Biochemist: How does a minibinder grip exposed β-strands where small polar side chains lie among aromatic and charged ones, and water competes for every hydrogen bond? That is the problem posed by this YtkA-like domain-containing protein.

Its sequence is: MRMRHFKFKYVLPLIAILFLWSCGDISAPPDSTITINPSSLNIENSLLTTETSTQYYTVSVVDKDGNPVGDVKLSISFIWASPSPYNLVQLYKGDTPVDSPFDATTDEFGAYKFRLDFISGGGYEYTGDLEVRSGAAFAASTLDVTAGTATTP

The starting binder is: SEEYRELFETDPAFRAQIIAEVDNARRERGLPVPESQKEEPSDEDFEIALERYRARVAREAAQ

Predicted complex (target, then binder):
Amino acid sequence: MRMRHFKFKYVLPLIAILFLWSCGDISAPPDSTITINPSSLNIENSLLTTETSTQYYTVSVVDKDGNPVGDVKLSISFIWASPSPYNLVQLYKGDTPVDSPFDATTDEFGAYKFRLDFISGGGYEYTGDLEVRSGAAFAASTLDVTAGTATTP
Amino acid sequence: SEEYRELFETDPAFRAQIIAEVDNARRERGLPVPESQKEEPSDEDFEIALERYRARVAREAAQ
């Protein structure tokens, strides 16, 4: 019977190499800048009506010289400041709902776009952050949910 | 508008900002939003997005 011990020794390095190539395998260089569009968003949370508020985001990654950073891995997450919000957000990779966090890859323009849905109801107020990370690069876009009326800054 | 088209072609951060405006404008109009981030906006989509951008800049300048 073949000993499975050589498989452990060599399989782990081979798996790591394959894993790096299967998911977008390079993080942004250390001095890269991530920009999230929009950089902030306010959504009204209607007390009485349930509506889906859909927002599209486009992330940009540029290096220290302002050149687009293509084909690099992003980690995208959404975090409420409240631990138990009544209303939830749903992130989408294309048309596919995904849990936070999810991974994505920039295109040749250094860009990636995705979608967030917020379903209104109850009139509650929240603050949350959409976070994007690649290597040492980080950005956040603030989501403010306000009760039934637009607030002026 | 020729300056903004040039900026769209040369500035990755501006390009991403305009693509976000295109997508959100199409959603508000009840039109499909492309899944691919590589799909270039039509001339109509670009001009609508640019109008939204200019309106935002004007509001910020008025403050």
């Amino acid at each position: 019977m073949r000993m499975r011990h050589f498989k452990f020794k060599y399989v782990l390095p081979l798996i790591a190499i394959l894993f790096l190539w299967s998911c977008g395998d390079i993080s942004a260089p250390p001095d890269s800048t991530i920009t999230i569009n929009p950089s902030s968003l306010n959504i009204e949370n209607s007390l009485l009506t349930t509506e889906t508020s859909t927002q599209y985001y486009t992330v940009s990654v540029v290096d220290k010289d302002g050149n687009p950073v293509g084909d690099v891995k992003l980690s995208i997450s959404f975090i409420w400041a409240s631990p138990s919000p009544y209303n939830l957000v749903q992130l989408y990779k294309g048309d596919t709902p995904v849990d936070s966090p999810f991974d994505a890859t920039t295109d040749e323009f250094g860009a990636y776009k995705f979608r967030l849905d917020f379903i209104s109801g109850g009139g509650y107020e929240y603050t949350g952050d959409l976070e994007v990370r690649s290597g040492a690069a980080f950005a956040a876009s603030t989501l403010d949910v306000t009760a039934g009326t637009a607030t002026t800054p | 508008s020729e300056e903004y088209r040039e900026l769209f072609e040369t500035d990755p951060a501006f390009r991403a900002q305009i693509i976000a405006e295109v997508d959100n404008a199409r959603r508000e109009r009840g039109l499909p939003v492309p899944e691919s981030q590589k799909e270039e906006p039509s001339d109509e989509d670009f001009e609508i997005a640019l109008e939204r951008y200019r309106a935002r800049v004007a509001r910020e300048a008025a403050q």

Structural biologist: Every structure and binding effect we discuss is computed rather than measured. Each mutant is compared with the parent, meaning the best binder so far.

Biochemist: Binder A16, in helix 2, rests against target T58 and S60. Does A16Q retain, exceed or fall short of the parent's binding?

Structural biologist: It is predicted to fall far short, with no reliable bound arrangement. Glutamine probably needs more room than the strand leaves.

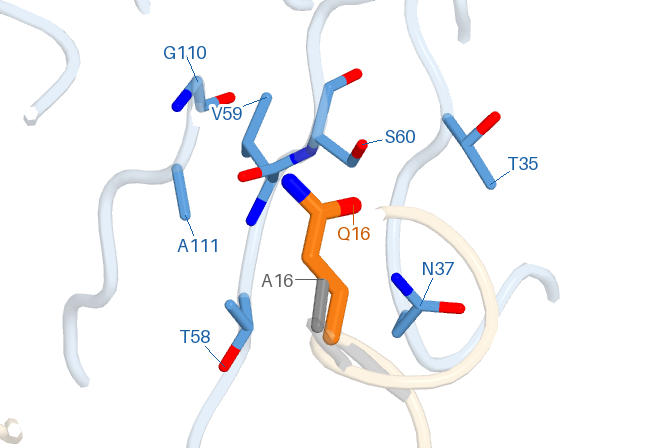
A16Q overlaid on the parent's pose near target T58 and S60, with the old side chain gray, the new one orange and target residues blue. Here and below, any dashes link polar atoms that lie close in one sampled model; the text counts only contacts that most of the models share.

Biochemist: P12, in the same helix, touches target V62 and P68. Would binding be better or worse after P12L?

Structural biologist: Much worse, by prediction, and the binder's placement becomes uncertain. Proline's compact ring may fit this nonpolar patch better than leucine.

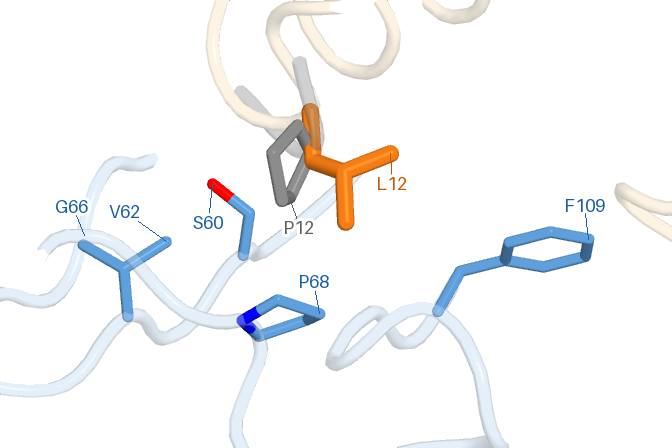
P12L beside target V62 and P68.

Biochemist: D23, also in helix 2, lies against target Y56 and forms a salt bridge with K113. Does D23Y hold on as well?

Structural biologist: No, its modelled hold is far weaker, with no convincing complex. Tyrosine removes the charge and adds bulk, and either could hurt.

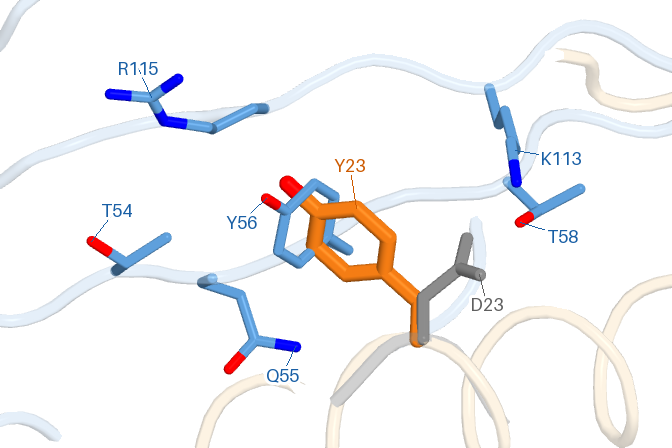
D23Y overlaid on the parent's pose near target Y56 and K113.

Biochemist: Imagine changing only the alanine facing target T58 and S60, as A16I. How would affinity compare?

Structural biologist: Predicted affinity is far lower, and no clear docking emerges. A branched side chain probably keeps the helix from the strand.

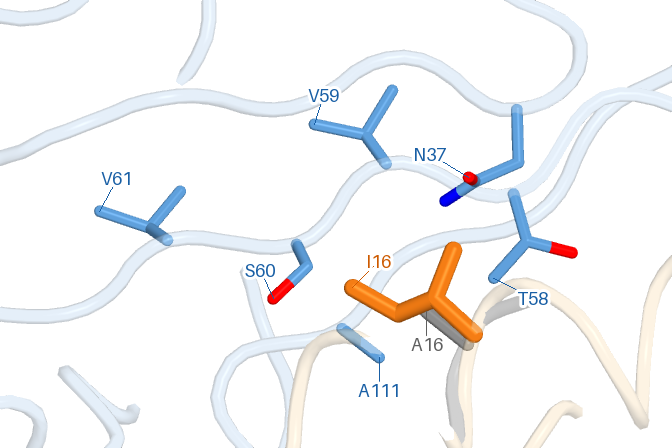
A16I overlaid on the parent's pose near target T58 and S60.

Biochemist: Binder loop residue Q37 contacts target D107, Y112 and K113. Does Q37R match the parent, exceed it or fall short?

Structural biologist: It falls far short in the predictions, leaving no trustworthy contacts. Despite the nearby aspartate, arginine may be too long or be repelled by K113.

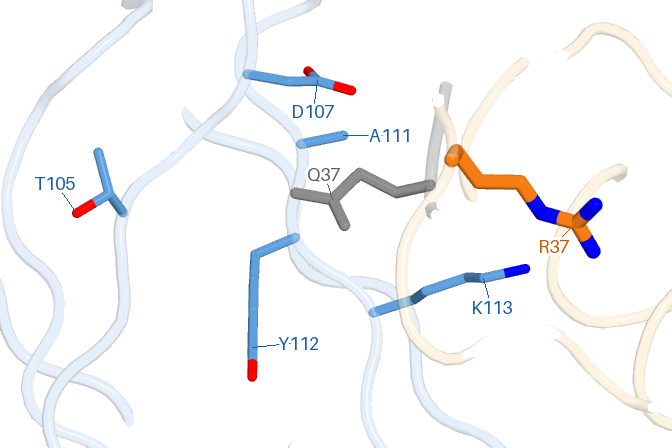
Q37R overlaid on the parent's pose near target D107, Y112 and K113.

Biochemist: A20, in helix 2, meets target N37. Is A20I better or worse?

Structural biologist: Much worse, computationally, with no settled binding mode. Isoleucine may be too large or too greasy for this polar spot.

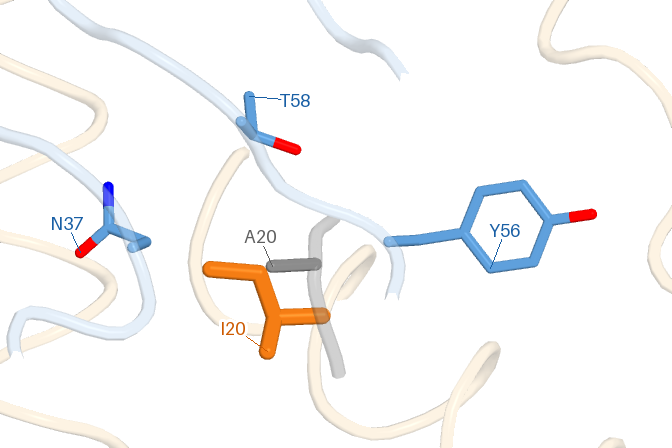
A20I overlaid on the parent's pose near target N37 and T58.

Biochemist: With A20T at that same contact, does the binder hold on as well?

Structural biologist: Yes, it is predicted to hold better, and becomes the parent. T20 still meets target N37 and hydrogen-bonds to T58, which likely explains why threonine suits a place that isoleucine does not. Elsewhere, binder K38 gains contact with target F109, while A16 loses target S60.

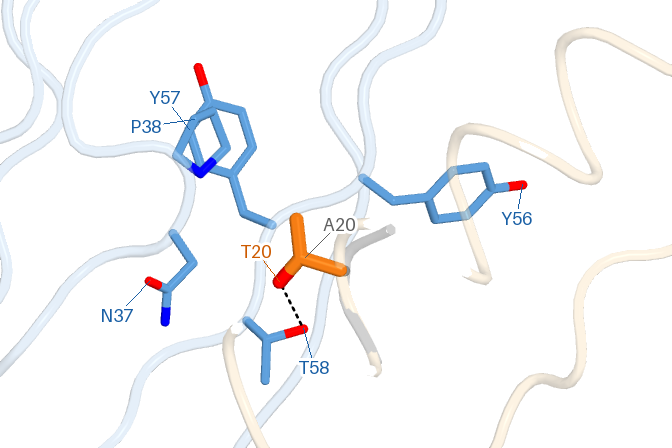
A20T beside target N37 and T58.

Biochemist: Binder I19 grazes target T58 and K113. In the loop, S36 grazes K113, while K38 touches target D107, E108 and F109, pairing with E108's charge. How would I19H/S36E/K38I compare in affinity?

Structural biologist: Expected affinity is far lower, without a dependable complex. Losing the salt bridge could matter, but the mutations cannot be judged separately.

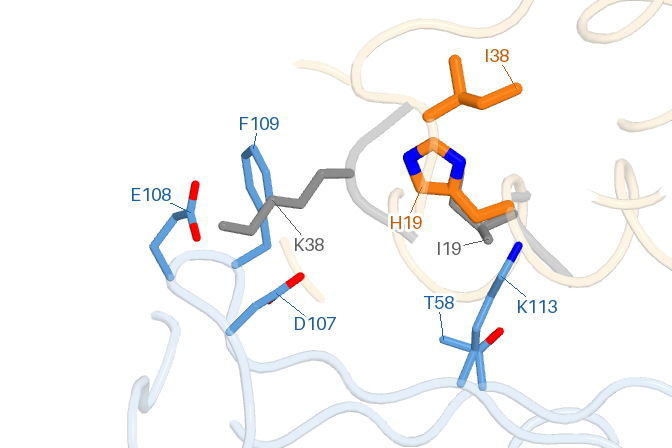
K38I and I19H overlaid on the parent's pose near target T58, E108 and K113.

Biochemist: Binder A16 now rests on target T58. Does A16L retain, exceed or fall short of the parent's binding?

Structural biologist: Its computed binding falls far short, with no credible placement. Alongside glutamine and isoleucine, leucine suggests a size limit here.

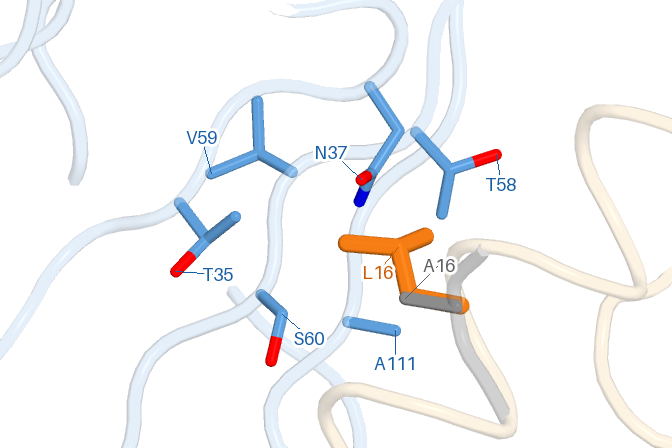
A16L overlaid on the parent's pose near target T58 and S60.

Biochemist: A13, in helix 2, only brushes target S60 and V62. Better or worse after A13Q?

Structural biologist: Better, as modelled, so it is carried forward. Q13 sits against V62 and hydrogen-bonds to target T35, apparently reaching a partner that alanine cannot.

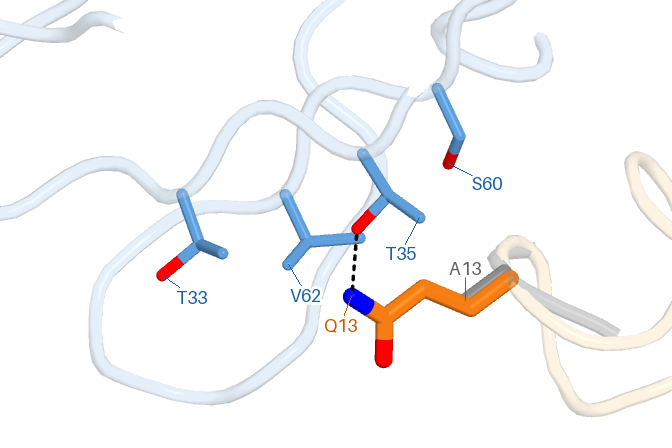
A13Q beside target T35, S60 and V62.

Biochemist: Q13D/I19M/R27I changes that glutamine, the lightly engaged I19, and helix 2's R27, which touches target T54 and Y56 and hydrogen-bonds to T54's backbone. Does it hold on as well?

Structural biologist: No, its predicted hold is much weaker. D13 bonds to target S60 instead of T35, M19 makes no consistent contact, and I27 keeps the packing without the hydrogen bond. Binder Q37 also loses its links to target D107 and A111. Any of these losses could contribute.

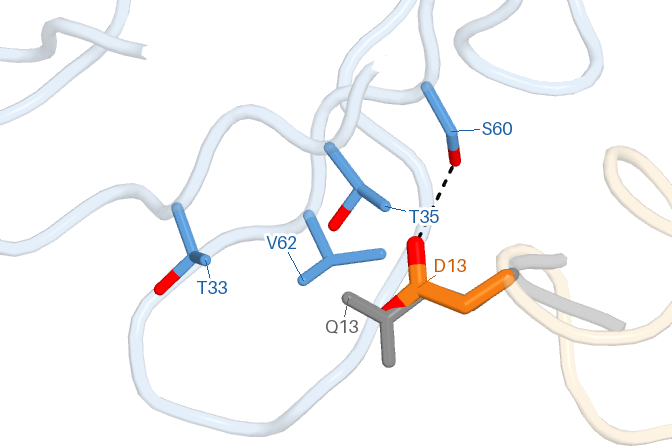
Q13D beside target T35, S60 and V62.

Biochemist: Take I19 and R27 again, plus binder R56, which skims target P38 and S40 from helix 3. How would affinity compare for I19V/R27F/R56K?

Structural biologist: Predicted affinity is higher, making this the parent. V19 settles against target K113, F27 lies on T54 and Y56, and binder K56 just brushes P38. Binder Q37 gains target F109 but loses its D107 packing and A111 backbone bond, while N24 loses a bond to target Q55. An aromatic ring beside Y56 is plausibly helpful, though no mutation can be credited alone.

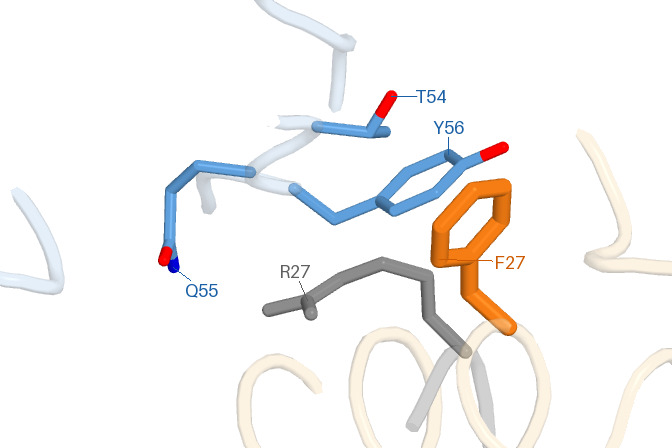
R27F beside target T54, Q55 and Y56.

Biochemist: Binder Q37 now hydrogen-bonds to target D107 and touches F109. Does Q37T retain, exceed or fall short of the parent's binding?

Structural biologist: It is expected to retain it, and the parent stays. T37 keeps the D107 bond and touches target A111 and K113, while binder K38 picks up F109 and a salt bridge with E108. The loop seems to exchange contacts of similar worth.

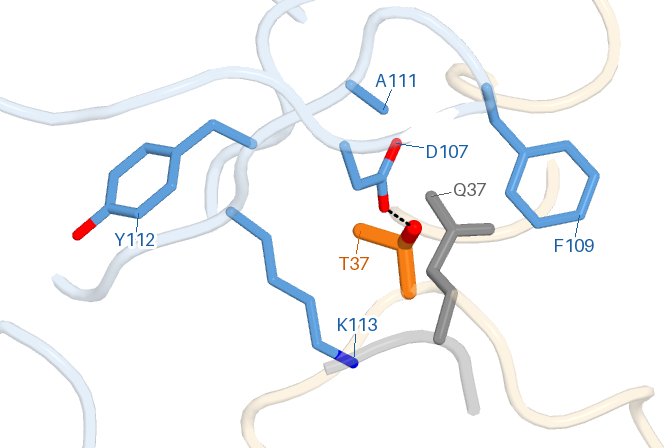
Q37T beside target D107, A111 and K113.

Biochemist: Binder A16 touches target T58, D23 engages target Y56 and K113, and K56 skims target P38. Better or worse after A16T/D23L/K56T?

Structural biologist: Far worse in the predictions, with no reliable docking. Crowding at 16 and a lost salt bridge at 23 would both fit earlier mutants, but neither is isolated here.

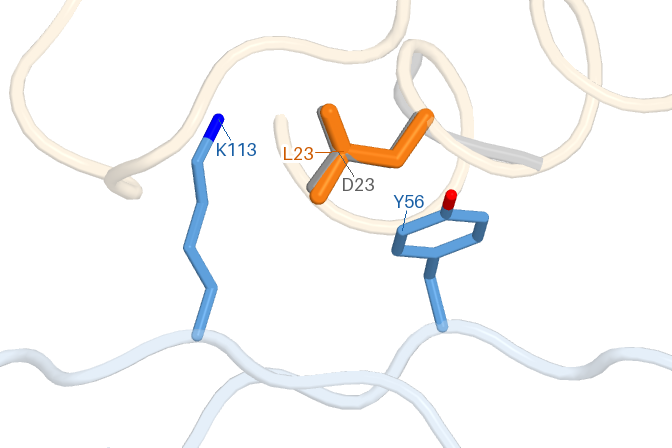
D23L overlaid on the parent's pose near target Y56 and K113.

Biochemist: Binder R15 leans on target F109, N24 touches target Y56 and bonds to its backbone, and the loop's P34 bonds through its own backbone to target K113. Does R15S/N24T/P34Y hold on as well?

Structural biologist: No, it is predicted to hold far less well, and its position is unresolved. Serine and threonine may not reach their partners, and replacing proline may loosen the loop.

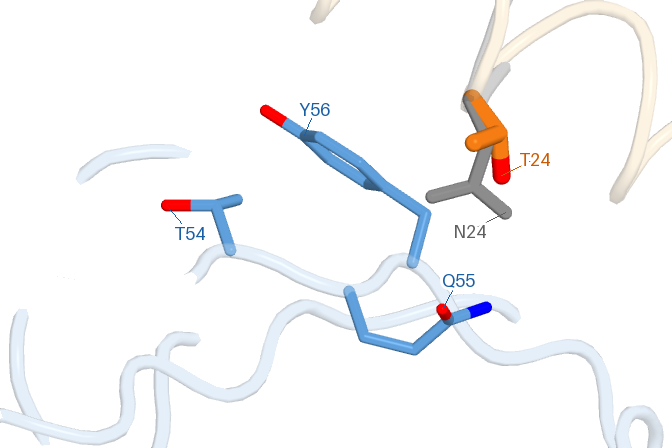
N24T overlaid on the parent's pose near target T54, Q55 and Y56.

Biochemist: Imagine only E35I, where the binder loop touches target G94. How would affinity compare?

Structural biologist: Computed affinity is roughly unchanged, so the parent stays. I35 also touches G94, suggesting that this contact needs no charge.

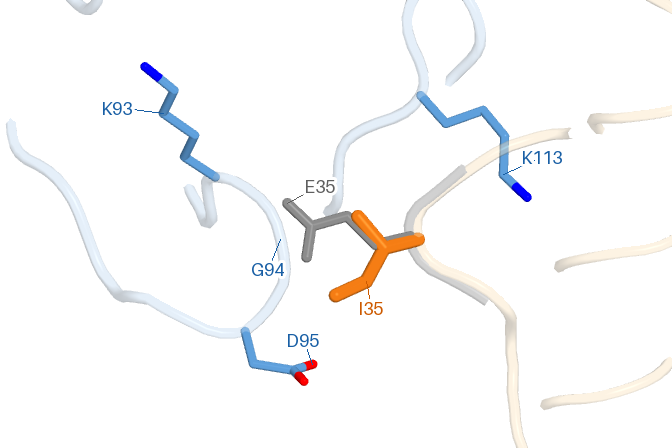
E35I beside target K93, G94 and D95.

Biochemist: Which design ranks highest overall?

Structural biologist: A13Q/I19V/A20T/R27F/R56K, whose interface is confidently modelled and whose predicted binding is far better than the starting binder's.

Its sequence is: SEEYRELFETDPQFRAQIVTEVDNARFERGLPVPESQKEEPSDEDFEIALERYRAKVAREAAQ

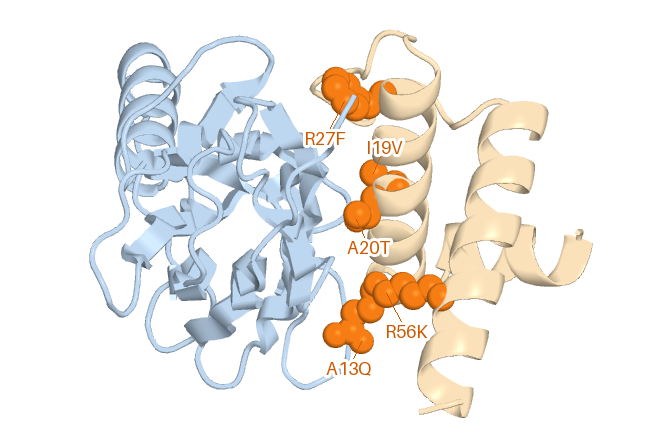
The whole final complex, with the target pale blue, the binder pale orange and side chains that differ from the start as orange spheres.

Biochemist: So what does this target want from a binder?

Structural biologist: The predictions favor a helix lying close against the strands, with compact P12 on target V62 and P68, and tiny A16 over T58. Around them, they favor polar groups matched to partners: Q13 to target T35, T20 to target T58, and D23 to target K113. Binder R15, V19, N24, F27 and P34 extend the interface across target F109, K113 and Y56, although their evidence comes from combined mutations.

In the binder's loop, 35 accepts glutamate or isoleucine, and 37 suits a neutral hydrogen-bonding residue, glutamine or threonine. The predictions argue against enlarging A16, and against leucine at 12, isoleucine at 20, an uncharged bulky residue at 23 or arginine at 37.